User: A phenylalanine sits on a strand of aq_1241, an uncharacterized protein from Aquifex aeolicus. How does my nanobody meet the site around it?

Target: MKWIFLLLSLLIYSCQELPKKYQTPEGKKILEKYKKQYVKGVVILDDKLKEKIPKGERYLIIAVMKEGSSRPVAVLRVKNPDFPYRFKITGKHKIVPEDFIEGKLMLTARISKEPTAGFKRGDLYGFAQAQAGDEDVKILINQVFEEKEK

Starting nanobody: EVQLVESGGGVVQPGGSLRLSCAASGFNIRVYYMYWYRQAAGIERELIARITMFGTATYVDSVKGRFTISRDNSENTMYLQMNSLRAEDTGLYYCAKGKNIGGQDDPLIWGQGTLVTVSS

Structure prediction before any mutation:
């Protein structure tokens, strides 16, 4: 029976070719889109803001915006983060599964007492522009959100 | 605390040019959608130009090719370069700020406006 498992392994390995729909030029473009559906980087806290981190429970929220959208394509939430914080945002973090992390992106990172979607007054934040598939994005948290909301 | 202050309006002859400025304070223009609107007498404000946080500009047809929206993130200032001005461009020009960081949305905060008069 050992050689049957070896043969099954070889058959599985030989059968790793792409499904037919991805072997066309259009299919290969879609596959490359899926492969680059991520962004990696580090969130750095500006030293001037270290004393302003909320005491107790706090959240890091990293939101990924595409141009023209009214909401993020992906969100990563981290409870009680340590800085510098290394992140990888992938398709697992998408809000709408059918959407793509693609093209030009705006990443915002904020530290808040609340894990909510909206910015709150007193949140510490920063932002960076990126492309889907970037691996060295640096987001410096160097601002305090002071705008009033209802 | 959040403010937009327009300047650069004035009286100009048809075919002339003006450059409007929108100085922003209390927020970072780099992360918002920013807008230029105008209002002629007796008419509702109309959107004329928009710039995204990526620098992508869009225009209504009546100004396309004549007006250019831009921004200087280091000065926290947006501009509207207006060329080939016409009498129908006369009006009060407002800049406006979107509500949400990084999102396309309706303008929330407006400046006081700057008057542009195009007349012979």
């Amino acid at each position: 029976m050992k050689w049957i498992f070896l043969l099954l392994s070889l058959l599985i390995y030989s059968c790793q070719e792409l499904p037919k729909k991805y072997q066309t030029p259009e299919g290969k473009k879609i596959l490359e889109k899926y492969k680059k559906q991520y962004v990696k980087g580090v969130v750095i806290l500006d030293d001037k803001l270290k004393e302003k981190i909320p005491k107790g429970e706090r959240y890091l929220i990293i939101a990924v915006m595409k141009e023209g959208s009214s909401r993020p394509v992906a969100v990563l939430r981290v409870k009680n983060p340590d800085f510098p914080y290394r992140f990888k945002i992938t398709g697992k973090h998408k809000i709408v599964p059918e959407d793509f992390i693609e093209g030009k992106l705006m990443l915002t990172a904020r530290i808040s007492k609340e894990p909510t979607a909206g910015f709150k007054r007193g949140d510490l934040y920063g932002f960076a522009q990126a492309q889907a598939g970037d691996e060295d994005v640096k987001i410096l948290i160097n601002q305090v959100f002071e705008e009033k909301e209802k | 605390e959040v403010q937009l202050v327009e300047s650069g309006g004035g009286v100009v002859q048809p075919g002339g040019s003006l450059r409007l400025s929108c100085a922003a304070s209390g927020f970072n223009i780099r992360v918002y959608y920013m807008y230029w609107y105008r209002q002629a007498a007796g008419i509702e404000r109309e959107l004329i130009a928009r710039i995204t946080m990526f620098g992508t500009a869009t225009y209504v047809d009546s100004v396309k090719g004549r007006f250019t929206i831009s921004r200087d993130n280091s000065e926290n200032t947006m501009y509207l370069q207006m060329n080939s001005l016409r009498a129908e461009d006369t009006g009060l020009y407002y800049c406006a700020k979107g509500k949400n960081i990084g999102g396309q949305d309706d303008p929330l905060i407006w400046g006081q406006g700057t008057l542009v008069t195009v007349s012979s």

Reply: Numbering each chain sequentially, that is target Phe127, and the binder's CDR1 rests on it. CDR2 meets target Glu67 and Met106, while CDR3 reaches target Phe119 and Glu147. Every structure, gain, loss and tie here is a computed estimate, not a measurement.

User: Does mutating the binder's asparagine 28 to proline, arginine 30 to glutamine and isoleucine 101 to proline improve or spoil binding?

Reply: It improves predicted binding, so this mutant becomes the baseline. Binder Pro28 lies against target Phe127 and Gln143, where asparagine only grazes the latter. Binder Gln30 and Pro101 keep their predecessors' aromatic partners. The prolines may stiffen the loops, but no mutation can take sole credit.

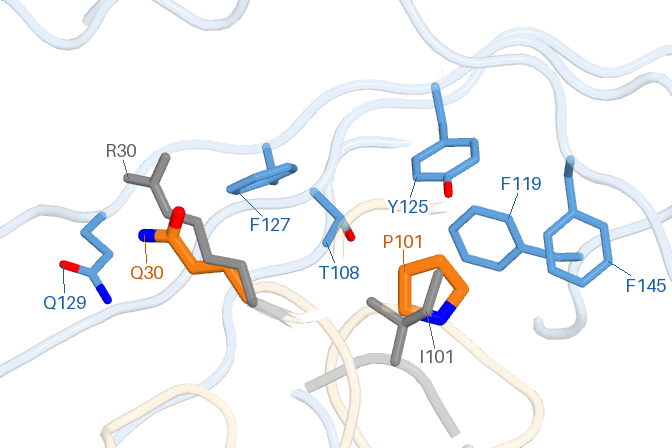
Isoleucine 101 to proline and arginine 30 to glutamine, old side chains gray and new orange, with target Phe119, Tyr125 and Phe127 in blue. Dashes in these pictures mark polar contacts in a single prediction; a bond that most other predictions lack is treated as absent in the text.

User: Would proline 28 to asparagine with valine 31 to isoleucine improve on the baseline?

Reply: No, a slight predicted setback. Binder Asn28 hydrogen-bonds to target Gln143 but leaves target Phe127, while binder Ile31 adds contact with target Tyr125. The pose also shifts, obscuring the cause.

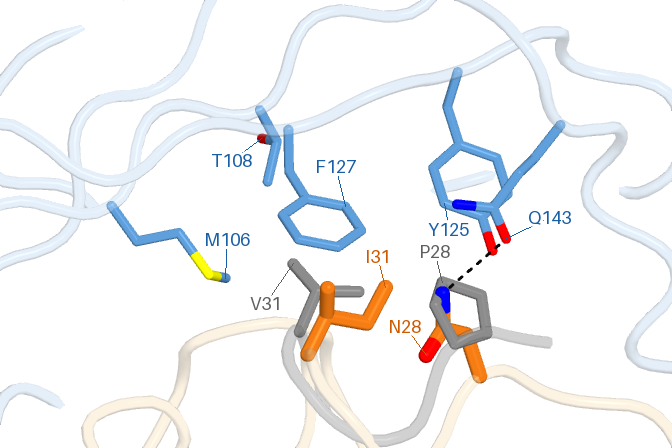
Valine 31 to isoleucine and proline 28 to asparagine, near target Phe127 and Gln143.

User: With valine 31 to isoleucine and glutamine 104 to proline, is the binder less sticky?

Reply: Yes, less sticky as modelled. Binder Ile31 keeps valine's partners and Pro104 gains contact with target Gly68 through Ser70, but binder Tyr32 loses its hydrogen bond to target Tyr125. Either mutation could be responsible.

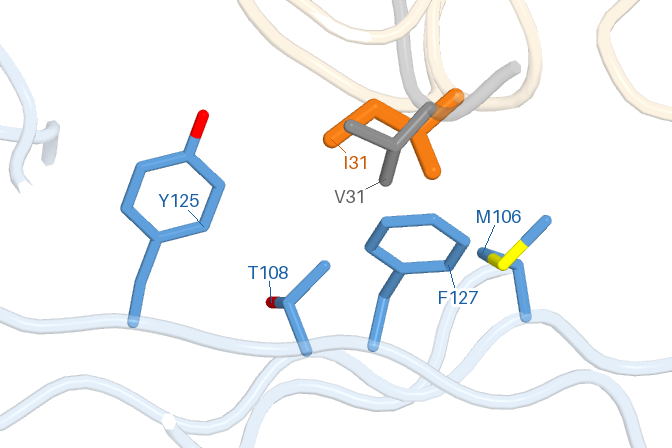
Valine 31 to isoleucine, beside target Met106 and Phe127.

User: Do isoleucine 29 to leucine, tyrosine 33 to phenylalanine and lysine 99 to arginine help or hurt?

Reply: Seemingly neither, by prediction, so the baseline stays. Binder Arg99 keeps lysine's salt bridge to target Glu147 and adds a hydrogen bond to the target's Phe119 backbone, without evident benefit. Binder Leu29 and Phe33 make no lasting contact.

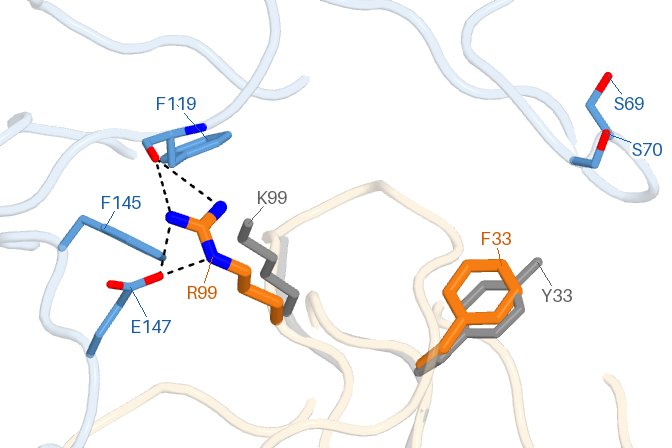
Lysine 99 to arginine and tyrosine 33 to phenylalanine, with target Ser69, Phe119 and Glu147.

User: Would tyrosine 32 to glutamate with threonine 56 to tyrosine be an improvement?

Reply: No, a large predicted setback, with no reliable placement of the binder. In the baseline, binder Tyr32 hydrogen-bonds to target Tyr125 and binder Thr56 brushes target Glu67. Negative charge near the target's acidic residues, or added bulk, may be to blame.

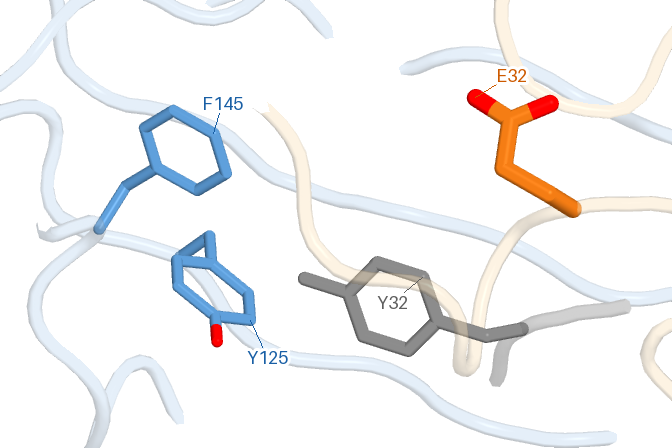
Tyrosine 32 to glutamate, near target Tyr125 and Phe145.

User: Do glutamine 30 to methionine and tyrosine 32 to leucine make it less sticky?

Reply: No, it is predicted to be about equally sticky. Binder Leu32 cannot hydrogen-bond to target Tyr125, while binder Met30 stays on target Phe127 and reaches Gln129 too. That bond appears dispensable, or its loss is offset.

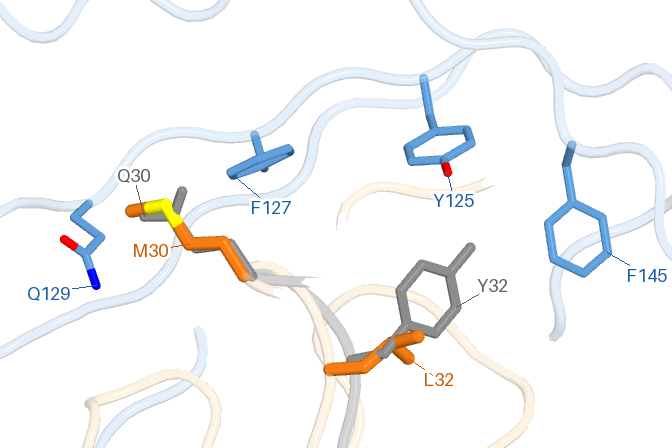
Glutamine 30 to methionine and tyrosine 32 to leucine, with target Tyr125, Phe127 and Gln129.

User: Do glycine 102 to tryptophan and leucine 108 to glutamine improve or spoil binding?

Reply: They badly spoil predicted binding, leaving no trustworthy pose. Binder Gly102 normally skims target Met65 and Thr108, where tryptophan may not fit, though replacing binder Leu108 against target Glu149 could also matter.

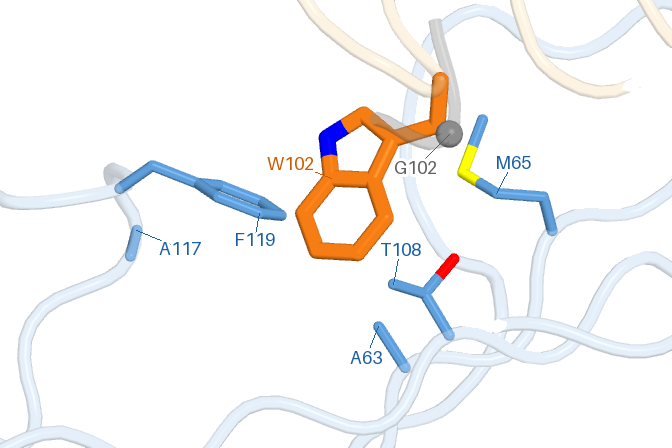
Glycine 102 to tryptophan, among target Met65, Thr108 and Phe119.

User: Would threonine 56 to tyrosine with proline 101 to valine beat the baseline?

Reply: No, a large computed setback, and the binding geometry is uncertain. Valine may fit target Phe119, Tyr125 and Phe145 less well than proline does. Binder Tyr56 now appears in two collapses, making it a suspect, though never tested alone.

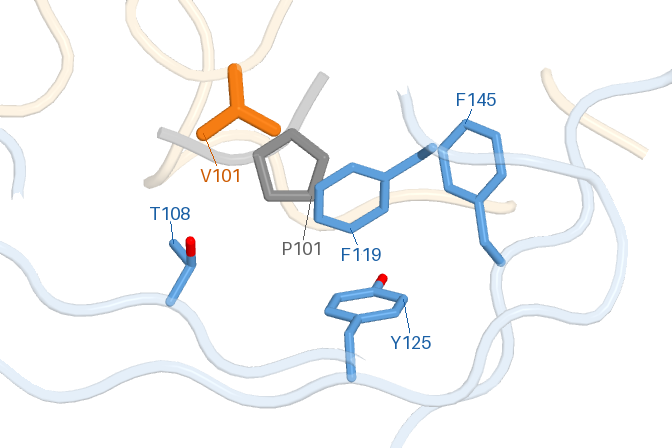
Proline 101 to valine, by target Phe119, Tyr125 and Phe145.

User: With tyrosine 33 to phenylalanine and leucine 108 to serine, does stickiness drop?

Reply: No, the mutant is predicted to be stickier and becomes the baseline. The old side chains graze target Ser69 and touch target Glu149, respectively, whereas neither new one holds a contact. Binder Asn100 gains a hydrogen bond to the target's Phe119 backbone, so the benefit may be indirect.

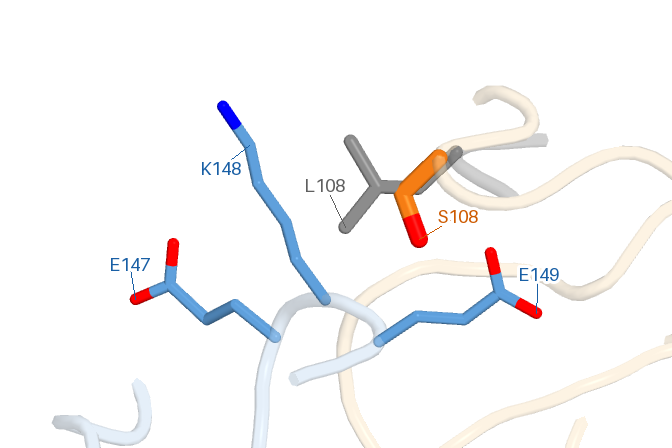
Leucine 108 to serine, near target Glu147, Lys148 and Glu149.

User: Do lysine 99 to arginine and glycine 103 to phenylalanine help or hurt?

Reply: They help predicted binding, and both carry forward. Where lysine now makes only glancing contact, binder Arg99 hydrogen-bonds to the backbone of target Phe119, Glu147 and Lys148, which suits its multiple donors. Binder Phe103 adds a ring against target Pro72. Both may contribute, although arginine's earlier appearance brings no net gain.

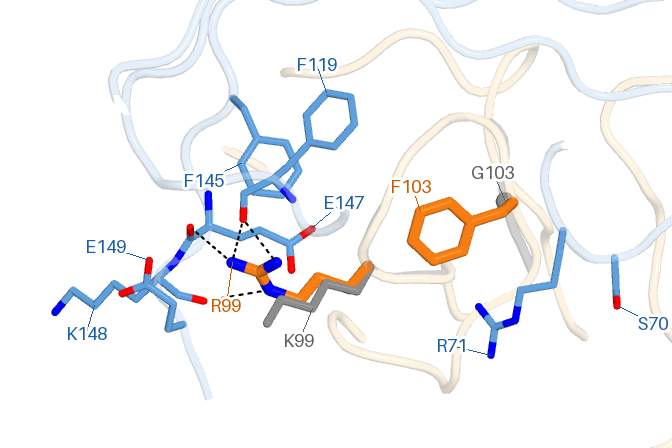
Lysine 99 to arginine and glycine 103 to phenylalanine, with target Arg71, Phe119 and Glu147.

User: Would valine 31 to isoleucine with glutamine 104 to aspartate improve on this baseline?

Reply: No, a predicted setback. Binder Asp104 keeps the backbone hydrogen bond to target Ser70. Binder Ile31 reaches target Tyr125, which loses its bond to binder Tyr32. Three losing mutants share this isoleucine, suggesting crowding.

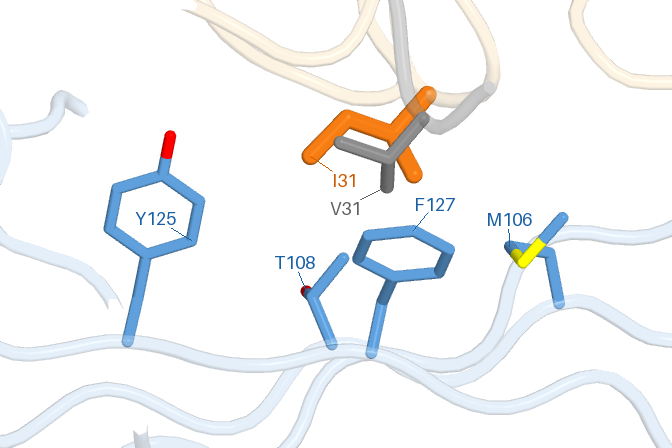
Valine 31 to isoleucine, with target Met106, Tyr125 and Phe127.

User: With methionine 53 to valine and glutamine 104 to aspartate, is it less sticky?

Reply: No, about equally sticky as modelled. The shorter binder Val53 keeps target Met106 but loses target Met65, and binder Asp104 again holds target Ser70. This points further toward isoleucine as the previous mutant's problem.

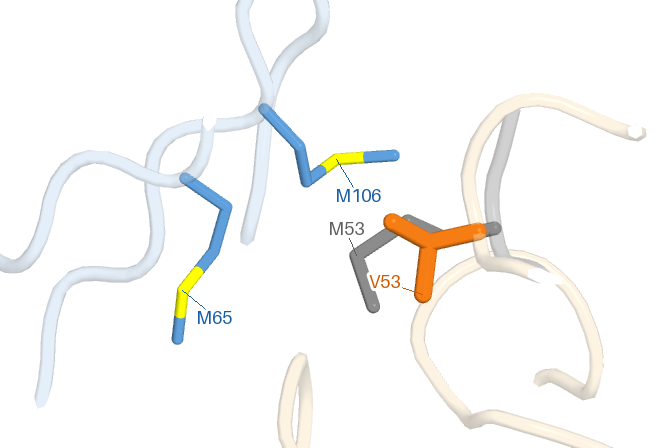
Methionine 53 to valine, beside target Met65 and Met106.

User: Do phenylalanine 33 to threonine and phenylalanine 103 to histidine improve or spoil binding?

Reply: Neither, by prediction, so the baseline stands. Binder Thr33 gives up contact with target Met65, while binder His103 still rests on target Pro72, suggesting that another flat ring can serve there.

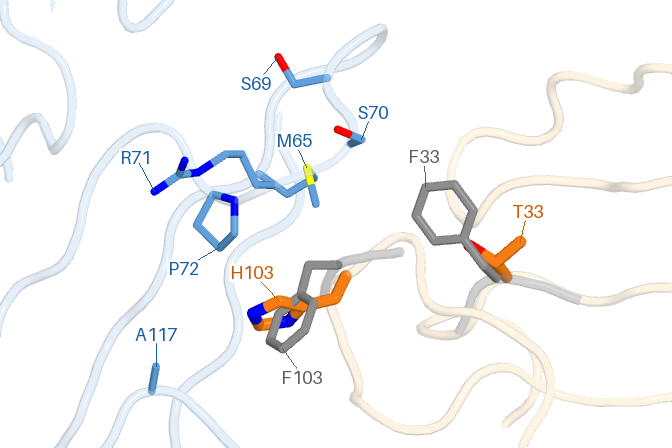
Phenylalanine 103 to histidine and phenylalanine 33 to threonine, with target Met65 and Pro72.

User: Would swapping in glycine 98 to proline and glutamine 104 to aspartate be an improvement?

Reply: Yes, a predicted improvement, and the new baseline. Binder Pro98 only brushes target Glu147, binder Asp104 retains target Ser70, and binder Val2 settles against target Glu146 and Glu147. Replacing flexible glycine may brace CDR3, though the contacts cannot establish that.

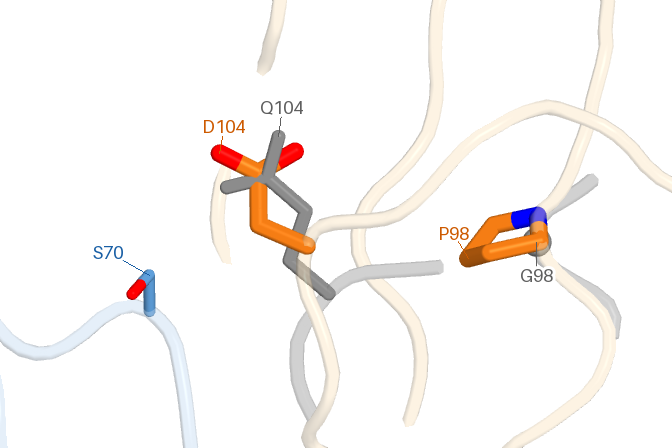
Glutamine 104 to aspartate and glycine 98 to proline, with target Ser70.

User: Do valine 31 to tyrosine and aspartate 104 to tyrosine reduce stickiness?

Reply: Yes, predicted stickiness falls sharply. Binder Tyr31 adds contact with target Met106, and the backbone of binder Tyr104 bonds to target Arg71, but binder Pro28 and Gln30 both leave target Phe127. Bulk at binder position 31 plausibly displaces them.

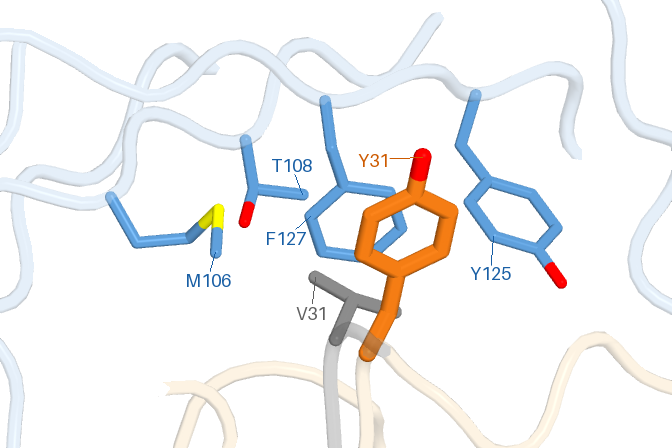
Valine 31 to tyrosine, near target Met106 and Phe127.

User: Do proline 101 to aspartate and glycine 102 to leucine help or hurt?

Reply: They severely hurt predicted binding, and no dependable pose emerges. Aspartate puts charge where proline meets target Phe119, and leucine adds bulk where glycine skirts target Met65 and Pro72. Either could disrupt the fit.

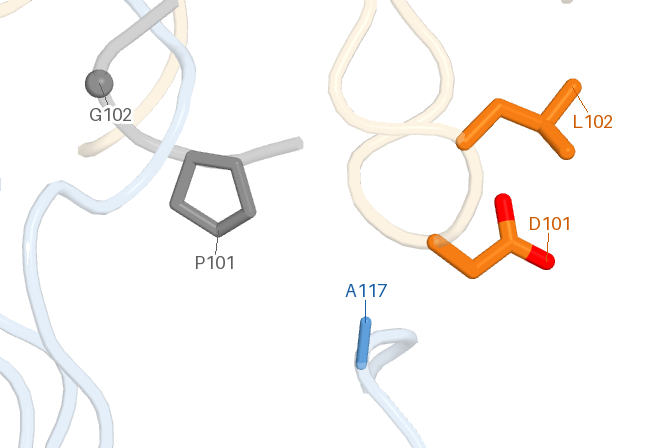
Proline 101 to aspartate and glycine 102 to leucine near target Ala117, with the old binder laid onto the new pose.

User: Would glycine 26 to histidine with proline 98 to histidine beat the baseline?

Reply: No, a predicted setback. Binder His26 turns a glancing contact with target Glu146 into a hydrogen bond, and binder His98, like proline, hardly meets target Glu147. These contacts do not explain the decline, though lost rigidity might.

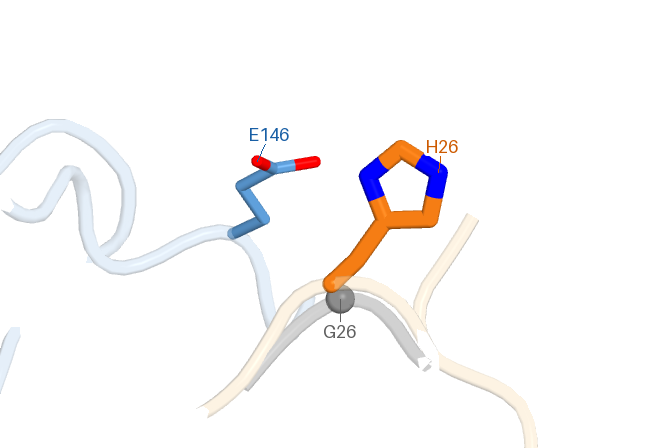
Glycine 26 to histidine, beside target Glu146.

User: Which design is best overall?

Reply: The baseline that gains Pro98 and Asp104, predicted to bind far better than the start: EVQLVESGGGVVQPGGSLRLSCAASGFPIQVYFMYWYRQAAGIERELIARITMFGTATYVDSVKGRFTISRDNSENTMYLQMNSLRAEDTGLYYCAKPRNPGFDDDPSIWGQGTLVTVSS

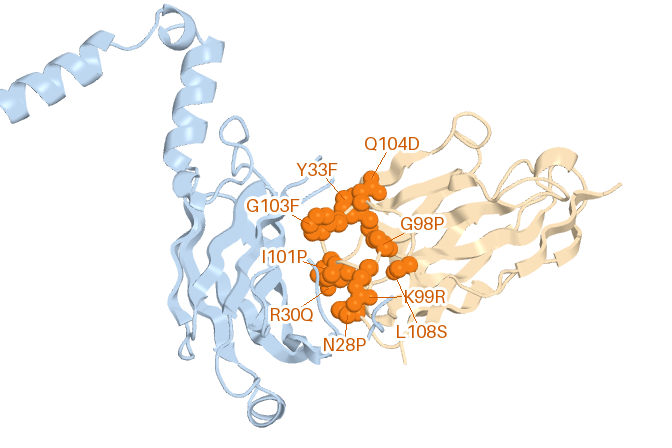
The final complex, target pale blue and binder pale orange, with side chains that differ from the start as orange spheres.

User: What does this target want from a binder?

Reply: The predictions favor binder Pro28, Gln30 and a small Val31 around target Phe127, and hydrophobic Met53 and Phe54 from the binder over target Met65 and Met106. In CDR3, they favor positive Lys97 and Arg99 facing target Glu147, Pro101 on target Phe119, a ring at 103 on target Pro72, and backbone pairing between 104 and target Ser70. Binder Pro98 may support that loop, and binder Ser108 ends up hydrogen-bonded to target Glu147.

They disfavor mutants with added bulk at binder positions 31, 56 or 102, or acidic side chains at 32 or 101. Because the mutations always come in combination, each single-position preference remains an inference.